# Side-chain replacements in a nanobody against a HIT family protein

The target is a HIT family protein from Actinomycetes: MTQPCPFCEIVAGRAPATIVREWPEALAIVPLRPVVAGHVLVIPREHVTDFVADPVVSAHTMYCAAELAGDYLAGAMNLITSRGRAATQSVFHLHLHLVPRAEDDGLALPWYSGRRNKHERTAH

The starting nanobody, numbered sequentially along its chain: QVQLVESGGGLVQPGGSLRLSCAASGFDSNEYLWYNMGWFRQAPGQGLEAVAAISANGRRTYYADSVKGRFTISRDNSKNTLYLQMNSLRAEDTAVYYCAAGLYPLLTSPEDADYWGQGTLVTVSS

Co-folded model of the target and the binder:
Amino acid sequence: MTQPCPFCEIVAGRAPATIVREWPEALAIVPLRPVVAGHVLVIPREHVTDFVADPVVSAHTMYCAAELAGDYLAGAMNLITSRGRAATQSVFHLHLHLVPRAEDDGLALPWYSGRRNKHERTAH
Amino acid sequence: QVQLVESGGGLVQPGGSLRLSCAASGFDSNEYLWYNMGWFRQAPGQGLEAVAAISANGRRTYYADSVKGRFTISRDNSKNTLYLQMNSLRAEDTAVYYCAAGLYPLLTSPEDADYWGQGTLVTVSS
């Protein structure tokens, strides 16, 4: 027996979530463990594995994320999605992270630690 | 320790105007830019009602039907300050007005607020 997709359970109303905004084809929710205040996930209602699986669904999900940010959010942010376990995907339902950012907030990206670092050199 | 401090309340005659301010402090650098802001009010013997709300970037607003056309919400993100311009005041506008901040959708319900001010009294009376 496979476990149900946690995002599909939320979309169907069988699992609780704090809903930030709804669209006919997508949902914005608060993640269970936000990395920063204001961290939001934007997910399609349709179950697709990742941003490669169905480019039309990915494009619409991106449209919804951009609309939310453009209507409501003022600060700097990252929009992040991952494909595959090596890229740290652990839920195989497409989700886009909107992550608010501040200077020296300690949040890392693949190309830096999130802090000024005297050992940091140009990557080759 | 985020603090929201309202000012600008007082006694005014019907048809008069007041401008409320809400100064926000205690947010980490640039964190205020993530918060939607709103004004709620509570008249004697009544529950809290949403009066007006504004999104973090200022592009979306909400007004209660009872105040549309008379009240204007605005924010100055360079000063971490929220405003409510109240014109054509009526006796029914008498209440304690509260500033509120929240991270998620526009503040049209008290449950969406993460932080509250202490309130400022507005009295509209002859």

Every structure and binding outcome here comes from computation rather than experiment.

## Step 1. Leu33Ser

Is the Leu33Ser variant worth pursuing for binding? No, it is predicted to bind worse than the starting design. Leu33, in the binder's CDR1 loop, rests against the target's Ala74 and Gly75. With serine, the binder cannot be placed confidently, perhaps because a small polar side chain covers that loop poorly.

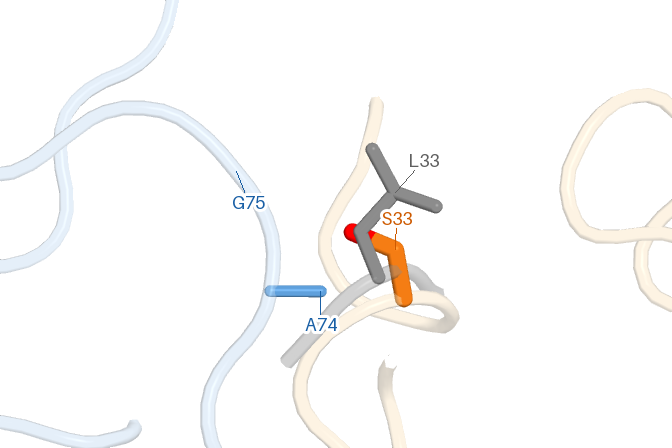
Leu33Ser beside target Ala74 and Gly75, with the old side chain gray, the new one orange and target residues blue. Only one of the repeated predictions is pictured each time, with dashes for its possible hydrogen bonds; the text counts only contacts that most of the models share.

## Step 2. Leu33Lys

Does Leu33Lys make this nanobody a better binder? No, the prediction is a worse one. Leucine's contact with target Ala74 and Gly75 gives way to an uncertain complex. Lysine has length, but its charge may not suit this nonpolar patch.

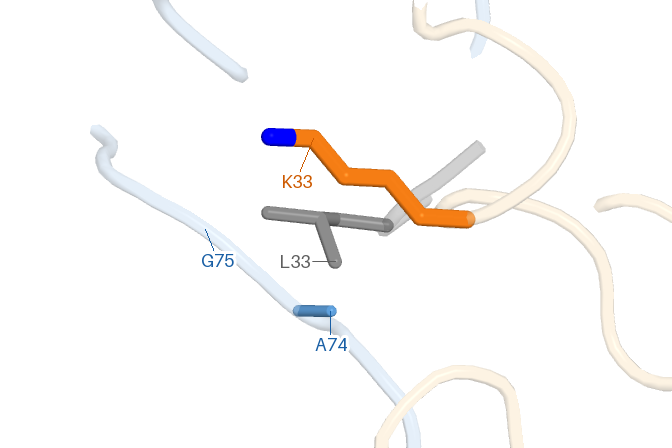
Leu33Lys beside target Ala74 and Gly75.

## Step 3. Leu106Gly

Would Leu106Gly bind any differently from the best design so far? Yes, it is expected to bind more weakly. Leu106, in CDR3, leans on the target's Tyr72, and the glycine variant has no reliable placement. Losing the side chain probably costs that contact and may loosen the loop.

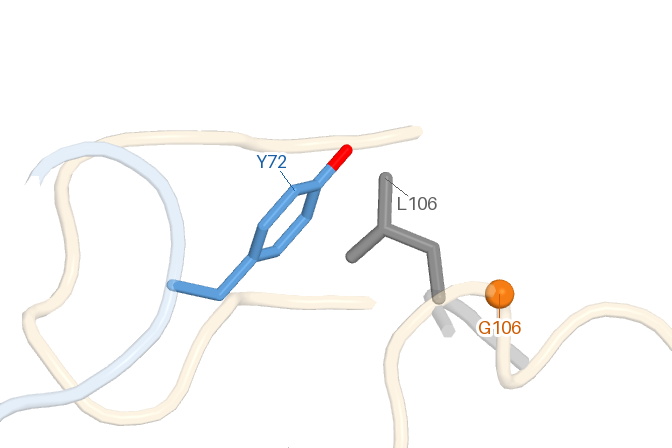
Leu106Gly near target Tyr72.

## Step 4. Ser55Leu

Is Ser55Leu worth pursuing? No, its modelled binding is worse. Ser55, in CDR2, hydrogen-bonds to the backbone of target Asp71 and touches Tyr72. No convincing complex emerges with leucine, whose side chain cannot make that bond and may be too bulky.

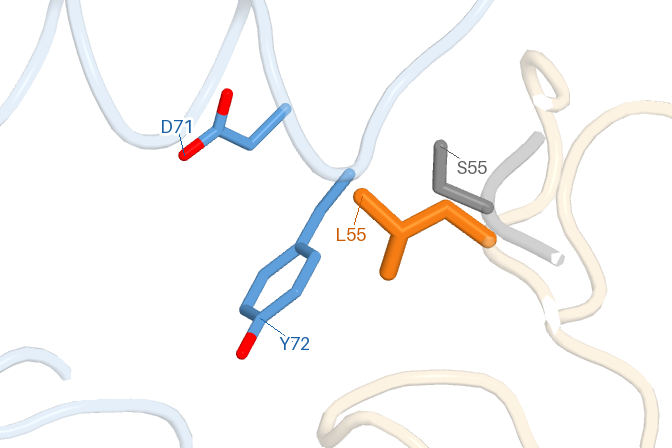
Ser55Leu beside target Asp71 and Tyr72.

## Step 5. Leu33Glu

Does Leu33Glu improve the binder? No, it is predicted to weaken it. Leucine lies against target Ala74 and Gly75, whereas the glutamate variant's position is unresolved. Charges of both signs have now fared poorly, suggesting a preference for a hydrophobic side chain.

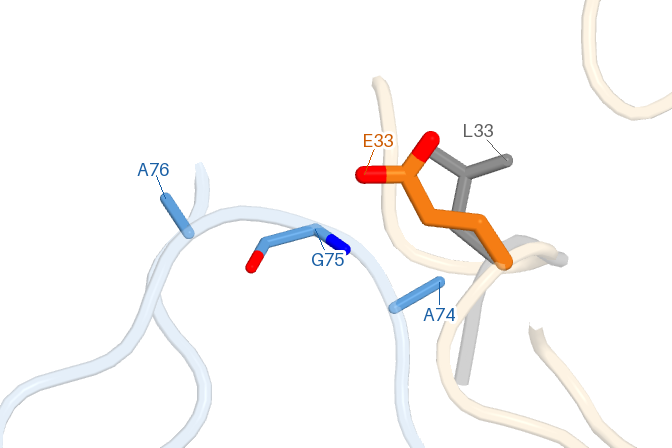
Leu33Glu beside target Ala74, Gly75 and Ala76.

## Step 6. Ser55Asp

Would Ser55Asp change how the nanobody binds? Yes, computed binding is weaker. Serine bonds to the backbone of target Asp71, next to Tyr72, but aspartate yields no dependable arrangement. It lacks serine's hydrogen-bond donor and may also be repelled by Asp71.

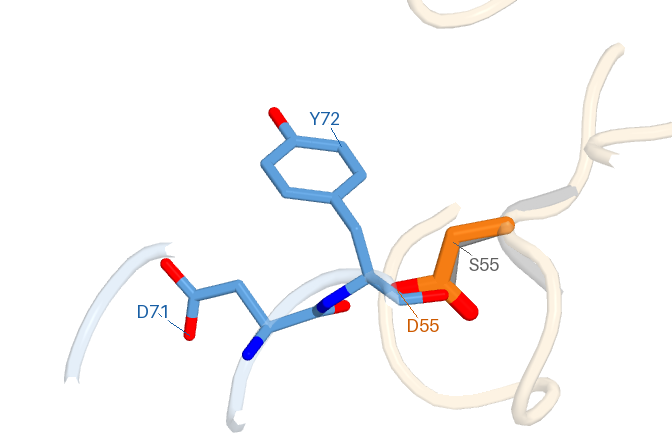
Ser55Asp laid onto the earlier design's pose, with target Asp71 and Tyr72.

## Step 7. Ala56Gly

Is Ala56Gly worth taking further? No, it is predicted to bind worse. The binder's Ala56 makes a backbone-to-backbone hydrogen bond with target Tyr72. Glycine could make the same bond, yet the variant's fit is uncertain, so contacts alone do not explain the result. Added flexibility in CDR2 is one possibility.

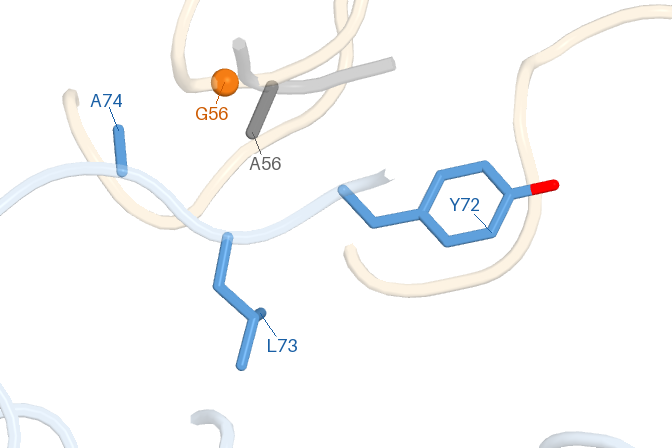
Ala56Gly beside target Tyr72, Leu73 and Ala74.

## Step 8. Arg59Glu

Does Arg59Glu make a better binder? No, a worse one is expected. Arg59, in CDR2, only grazes target Gly70 and Asp71, and with glutamate no clear binding mode appears. Reversing the charge near the acidic Asp71 plausibly turns attraction into repulsion.

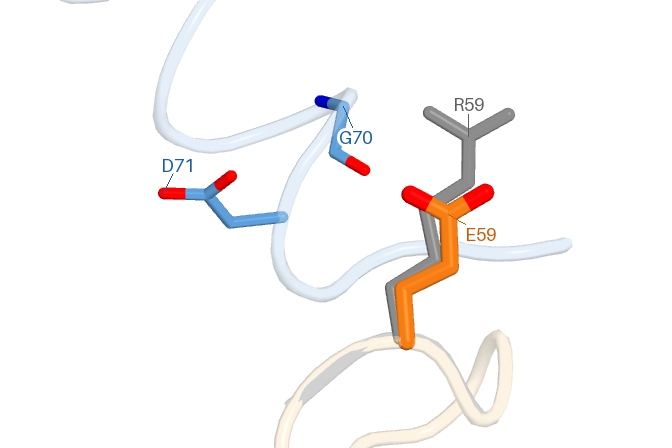
Arg59Glu laid onto the earlier design's pose, with target Gly70 and Asp71.

## Step 9. Leu33Val

Would Leu33Val bind differently from the best design so far? Yes, more weakly in the prediction, so the starting design still stands. Leucine reaches target Ala74 and Gly75, while the valine variant cannot be positioned with confidence. Valine is hydrophobic but shorter, suggesting that reach matters too.

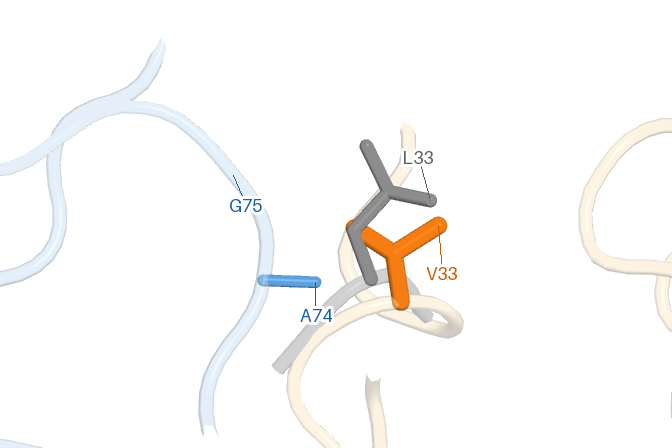
Leu33Val beside target Ala74 and Gly75.

## Step 10. Arg60Leu

Is Arg60Leu worth pursuing for binding? Yes, it is predicted to bind better, and the replacement is carried forward. Arg60, in CDR2, forms a salt bridge with target Asp71 but sits near the like charge of target Arg21. Leucine gives up the bridge, still touches Asp71 and adds contact with target Tyr72, which the binder's Asn36 and Tyr104 now also meet. Less repulsion and closer packing probably outweigh the lost bridge.

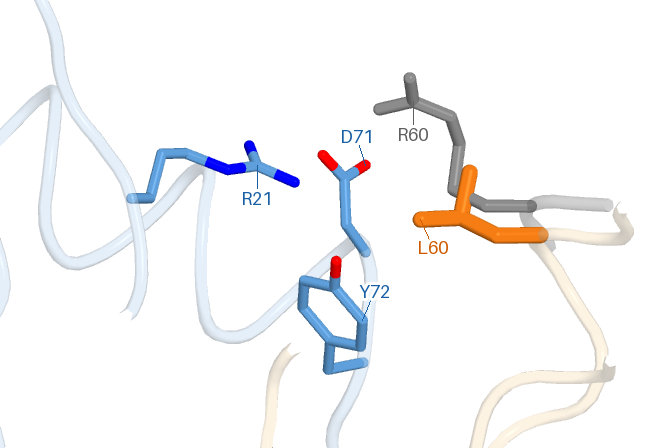
Arg60Leu among target Arg21, Asp71 and Tyr72.

## Step 11. Leu60Tyr

Does Leu60Tyr make this a better binder? No, the modelled binder is far worse. Leucine fits against target Asp71 and Tyr72, but tyrosine leaves no trustworthy complex. Being uncharged is evidently not enough, and the rigid ring may be too large.

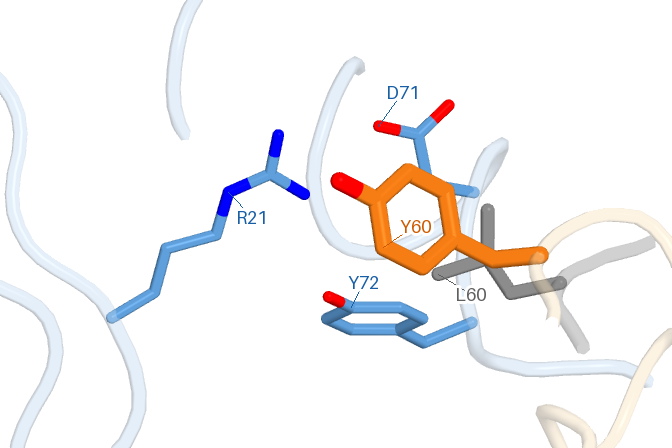
Leu60Tyr among target Arg21, Asp71 and Tyr72.

## Step 12. Asn36Phe

Would Asn36Phe alter binding? Yes, it is predicted to weaken it greatly. Asn36, in CDR1, sits against target Tyr72, and the phenylalanine variant finds no well-defined position. A large ring may crowd the binder residues already gathered around that tyrosine.

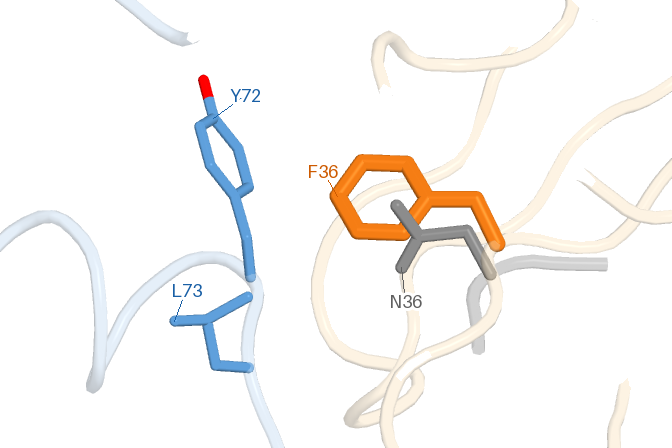
Asn36Phe beside target Tyr72 and Leu73.

## Step 13. Tyr104Phe

Is Tyr104Phe worth keeping? No, its computed binding is worse. Tyr104, in CDR3, contacts target Val20, Gly38, Val40 and Tyr72. Phenylalanine keeps the valines and Tyr72 and picks up target Leu73, but loses Gly38. The missing hydroxyl therefore seems useful, perhaps for reaching Gly38.

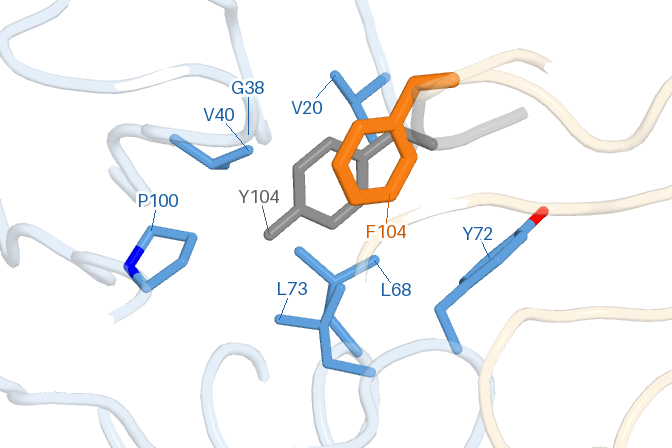
Tyr104Phe among target Val20, Gly38, Val40, Leu68, Tyr72, Leu73 and Pro100.

## Step 14. Asn57Ser

Does Asn57Ser improve the binder? Yes, it is predicted to, and it joins Arg60Leu in the best design so far. Asn57, in CDR2, hydrogen-bonds to the target backbone at Gly70, Tyr72 and Leu73 and lies along Tyr72 to Ala74. Serine bonds to the backbone of Gly70 and Asp71.

Elsewhere, the binder's Trp34, Ala56 and Arg59 gain contact with target Ala102, Leu73 and Gly70 respectively, while its Leu106 eases off Tyr72. The smaller side chain may let the surrounding loops settle more favorably.

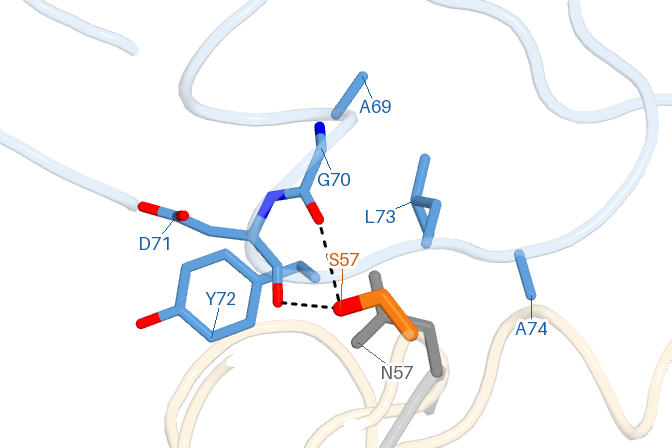
Asn57Ser along the target stretch from Ala69 to Ala74.

## Step 15. Leu33Val

Would Leu33Val, in this new background, bind differently from the best design so far? Yes, it is again expected to bind more weakly. Valine retains leucine's backbone hydrogen bond and packing with target Ala74 but loses Gly75, supporting the idea that leucine's length matters.

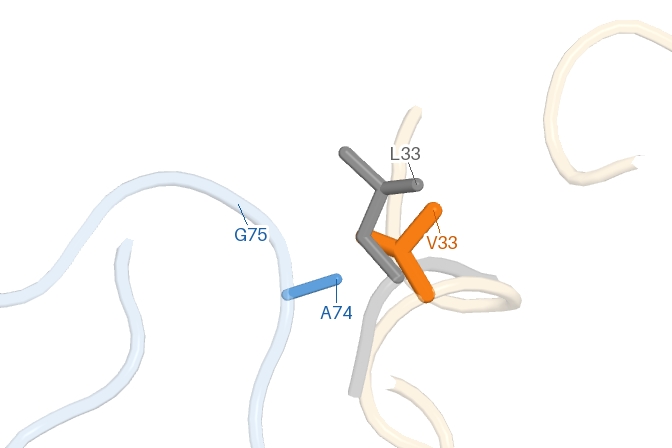
Leu33Val next to target Ala74 and Gly75.

## Step 16. Tyr104Leu

Is Tyr104Leu worth pursuing? No, it is predicted to bind far worse. The binder's Tyr104 now touches target Val20, Gly38, Val40, Leu68, Tyr72 and Leu73, and hydrogen-bonds to the Gly38 backbone. Leucine keeps only Val20 and Tyr72. The binder's Trp34 also loses target Ala102, and its Asn36 loses Tyr72. Leucine appears too small for this largely hydrophobic pocket.

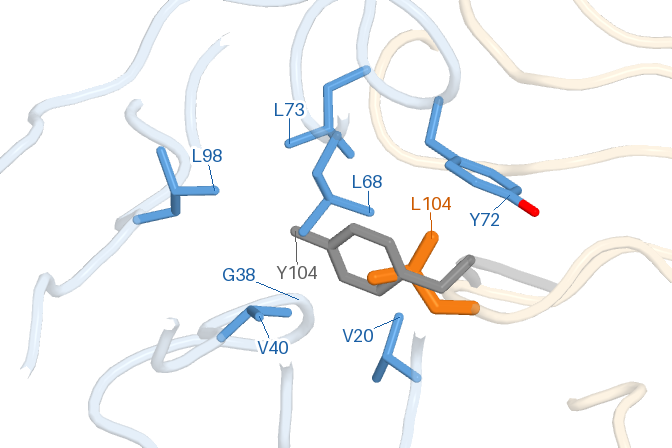
Tyr104Leu among target Val20, Gly38, Val40, Leu68, Tyr72, Leu73 and Leu98.

## Step 17. Leu106Arg

Does Leu106Arg make a better binder? No, a far worse one is predicted. Leu106 now only brushes target Tyr72, yet the arginine variant has no credible placement. So light a contact does not explain the drop, though leucine may help hold CDR3 in shape.

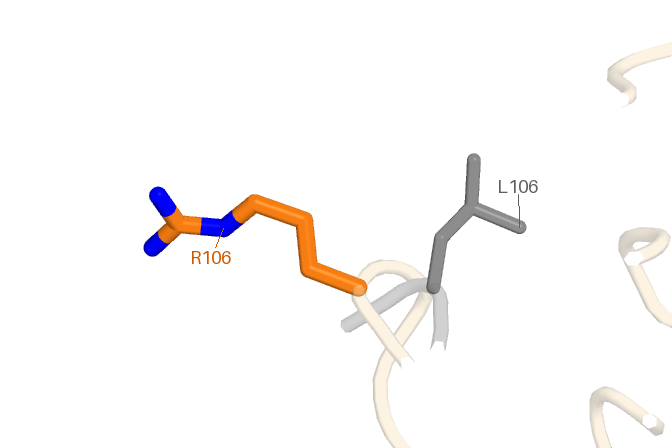
Leu106Arg laid onto the earlier design's pose, with no target residue close enough to draw.

## Step 18. Asn30Gly

Would Asn30Gly bind any differently? Yes, more strongly in the prediction, and it is kept. Asn30, in CDR1, skims target Glu103, and glycine hardly touches target Arg101 and Ala102. The gains lie nearby: the binder's Ser29 now meets Glu103 and shares a backbone hydrogen bond with it, while its Trp34 bonds to the backbone of Arg101. Glycine's backbone freedom may allow this fit.

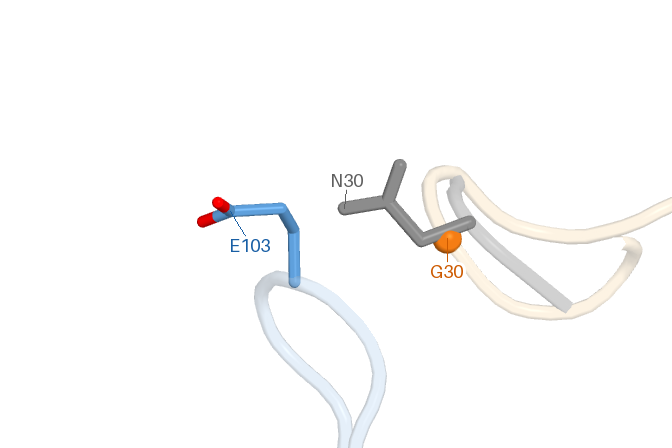
Asn30Gly near target Glu103.

## The resulting design

The best design overall carries Asn30Gly, Asn57Ser and Arg60Leu. It is predicted to bind far better than the start, with moderate confidence in the modelled interface.

Its sequence: QVQLVESGGGLVQPGGSLRLSCAASGFDSGEYLWYNMGWFRQAPGQGLEAVAAISASGRLTYYADSVKGRFTISRDNSKNTLYLQMNSLRAEDTAVYYCAAGLYPLLTSPEDADYWGQGTLVTVSS

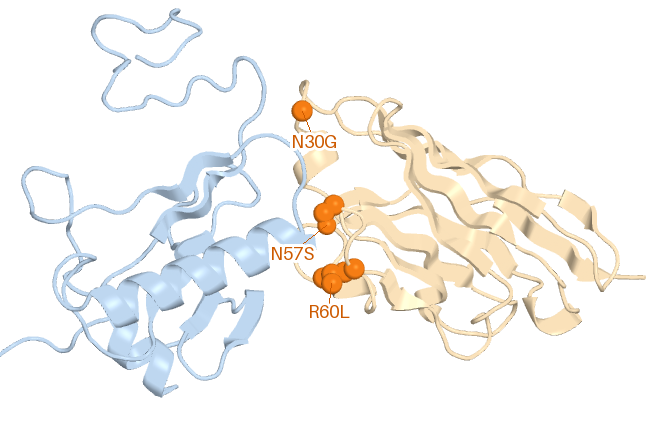
The final complex, with the target pale blue, the binder pale orange and the replacements Asn30Gly, Asn57Ser and Arg60Leu as orange spheres.

## What this target wants from a binder

The predictions favor surrounding the target's Tyr72 with the binder's Asn36, Ser55, Leu60 and Tyr104. Position 104 does best with tyrosine, whose ring fills a hydrophobic pocket and whose hydroxyl likely reaches the backbone of target Gly38. Leucine is preferred at 60, at 106 despite little direct contact, and at 33, where it spans target Ala74 and Gly75.

They also favor bonding to exposed target backbone. The binder's small Ser55, Ala56 and Ser57 engage Gly70 to Tyr72, with its Arg59 adding a salt bridge to Asp71. With glycine at 30, the binder's Ser29 and Trp34 bond to the target loop from Arg101 to Glu103.

The predictions disfavor short or charged side chains at binder position 33, aromatic bulk at 36 and 60, leucine at 55, and acids at 55 and 59 near target Asp71. They also argue against glycine at 56 or 106, arginine at 106, and removing the hydroxyl or ring at 104.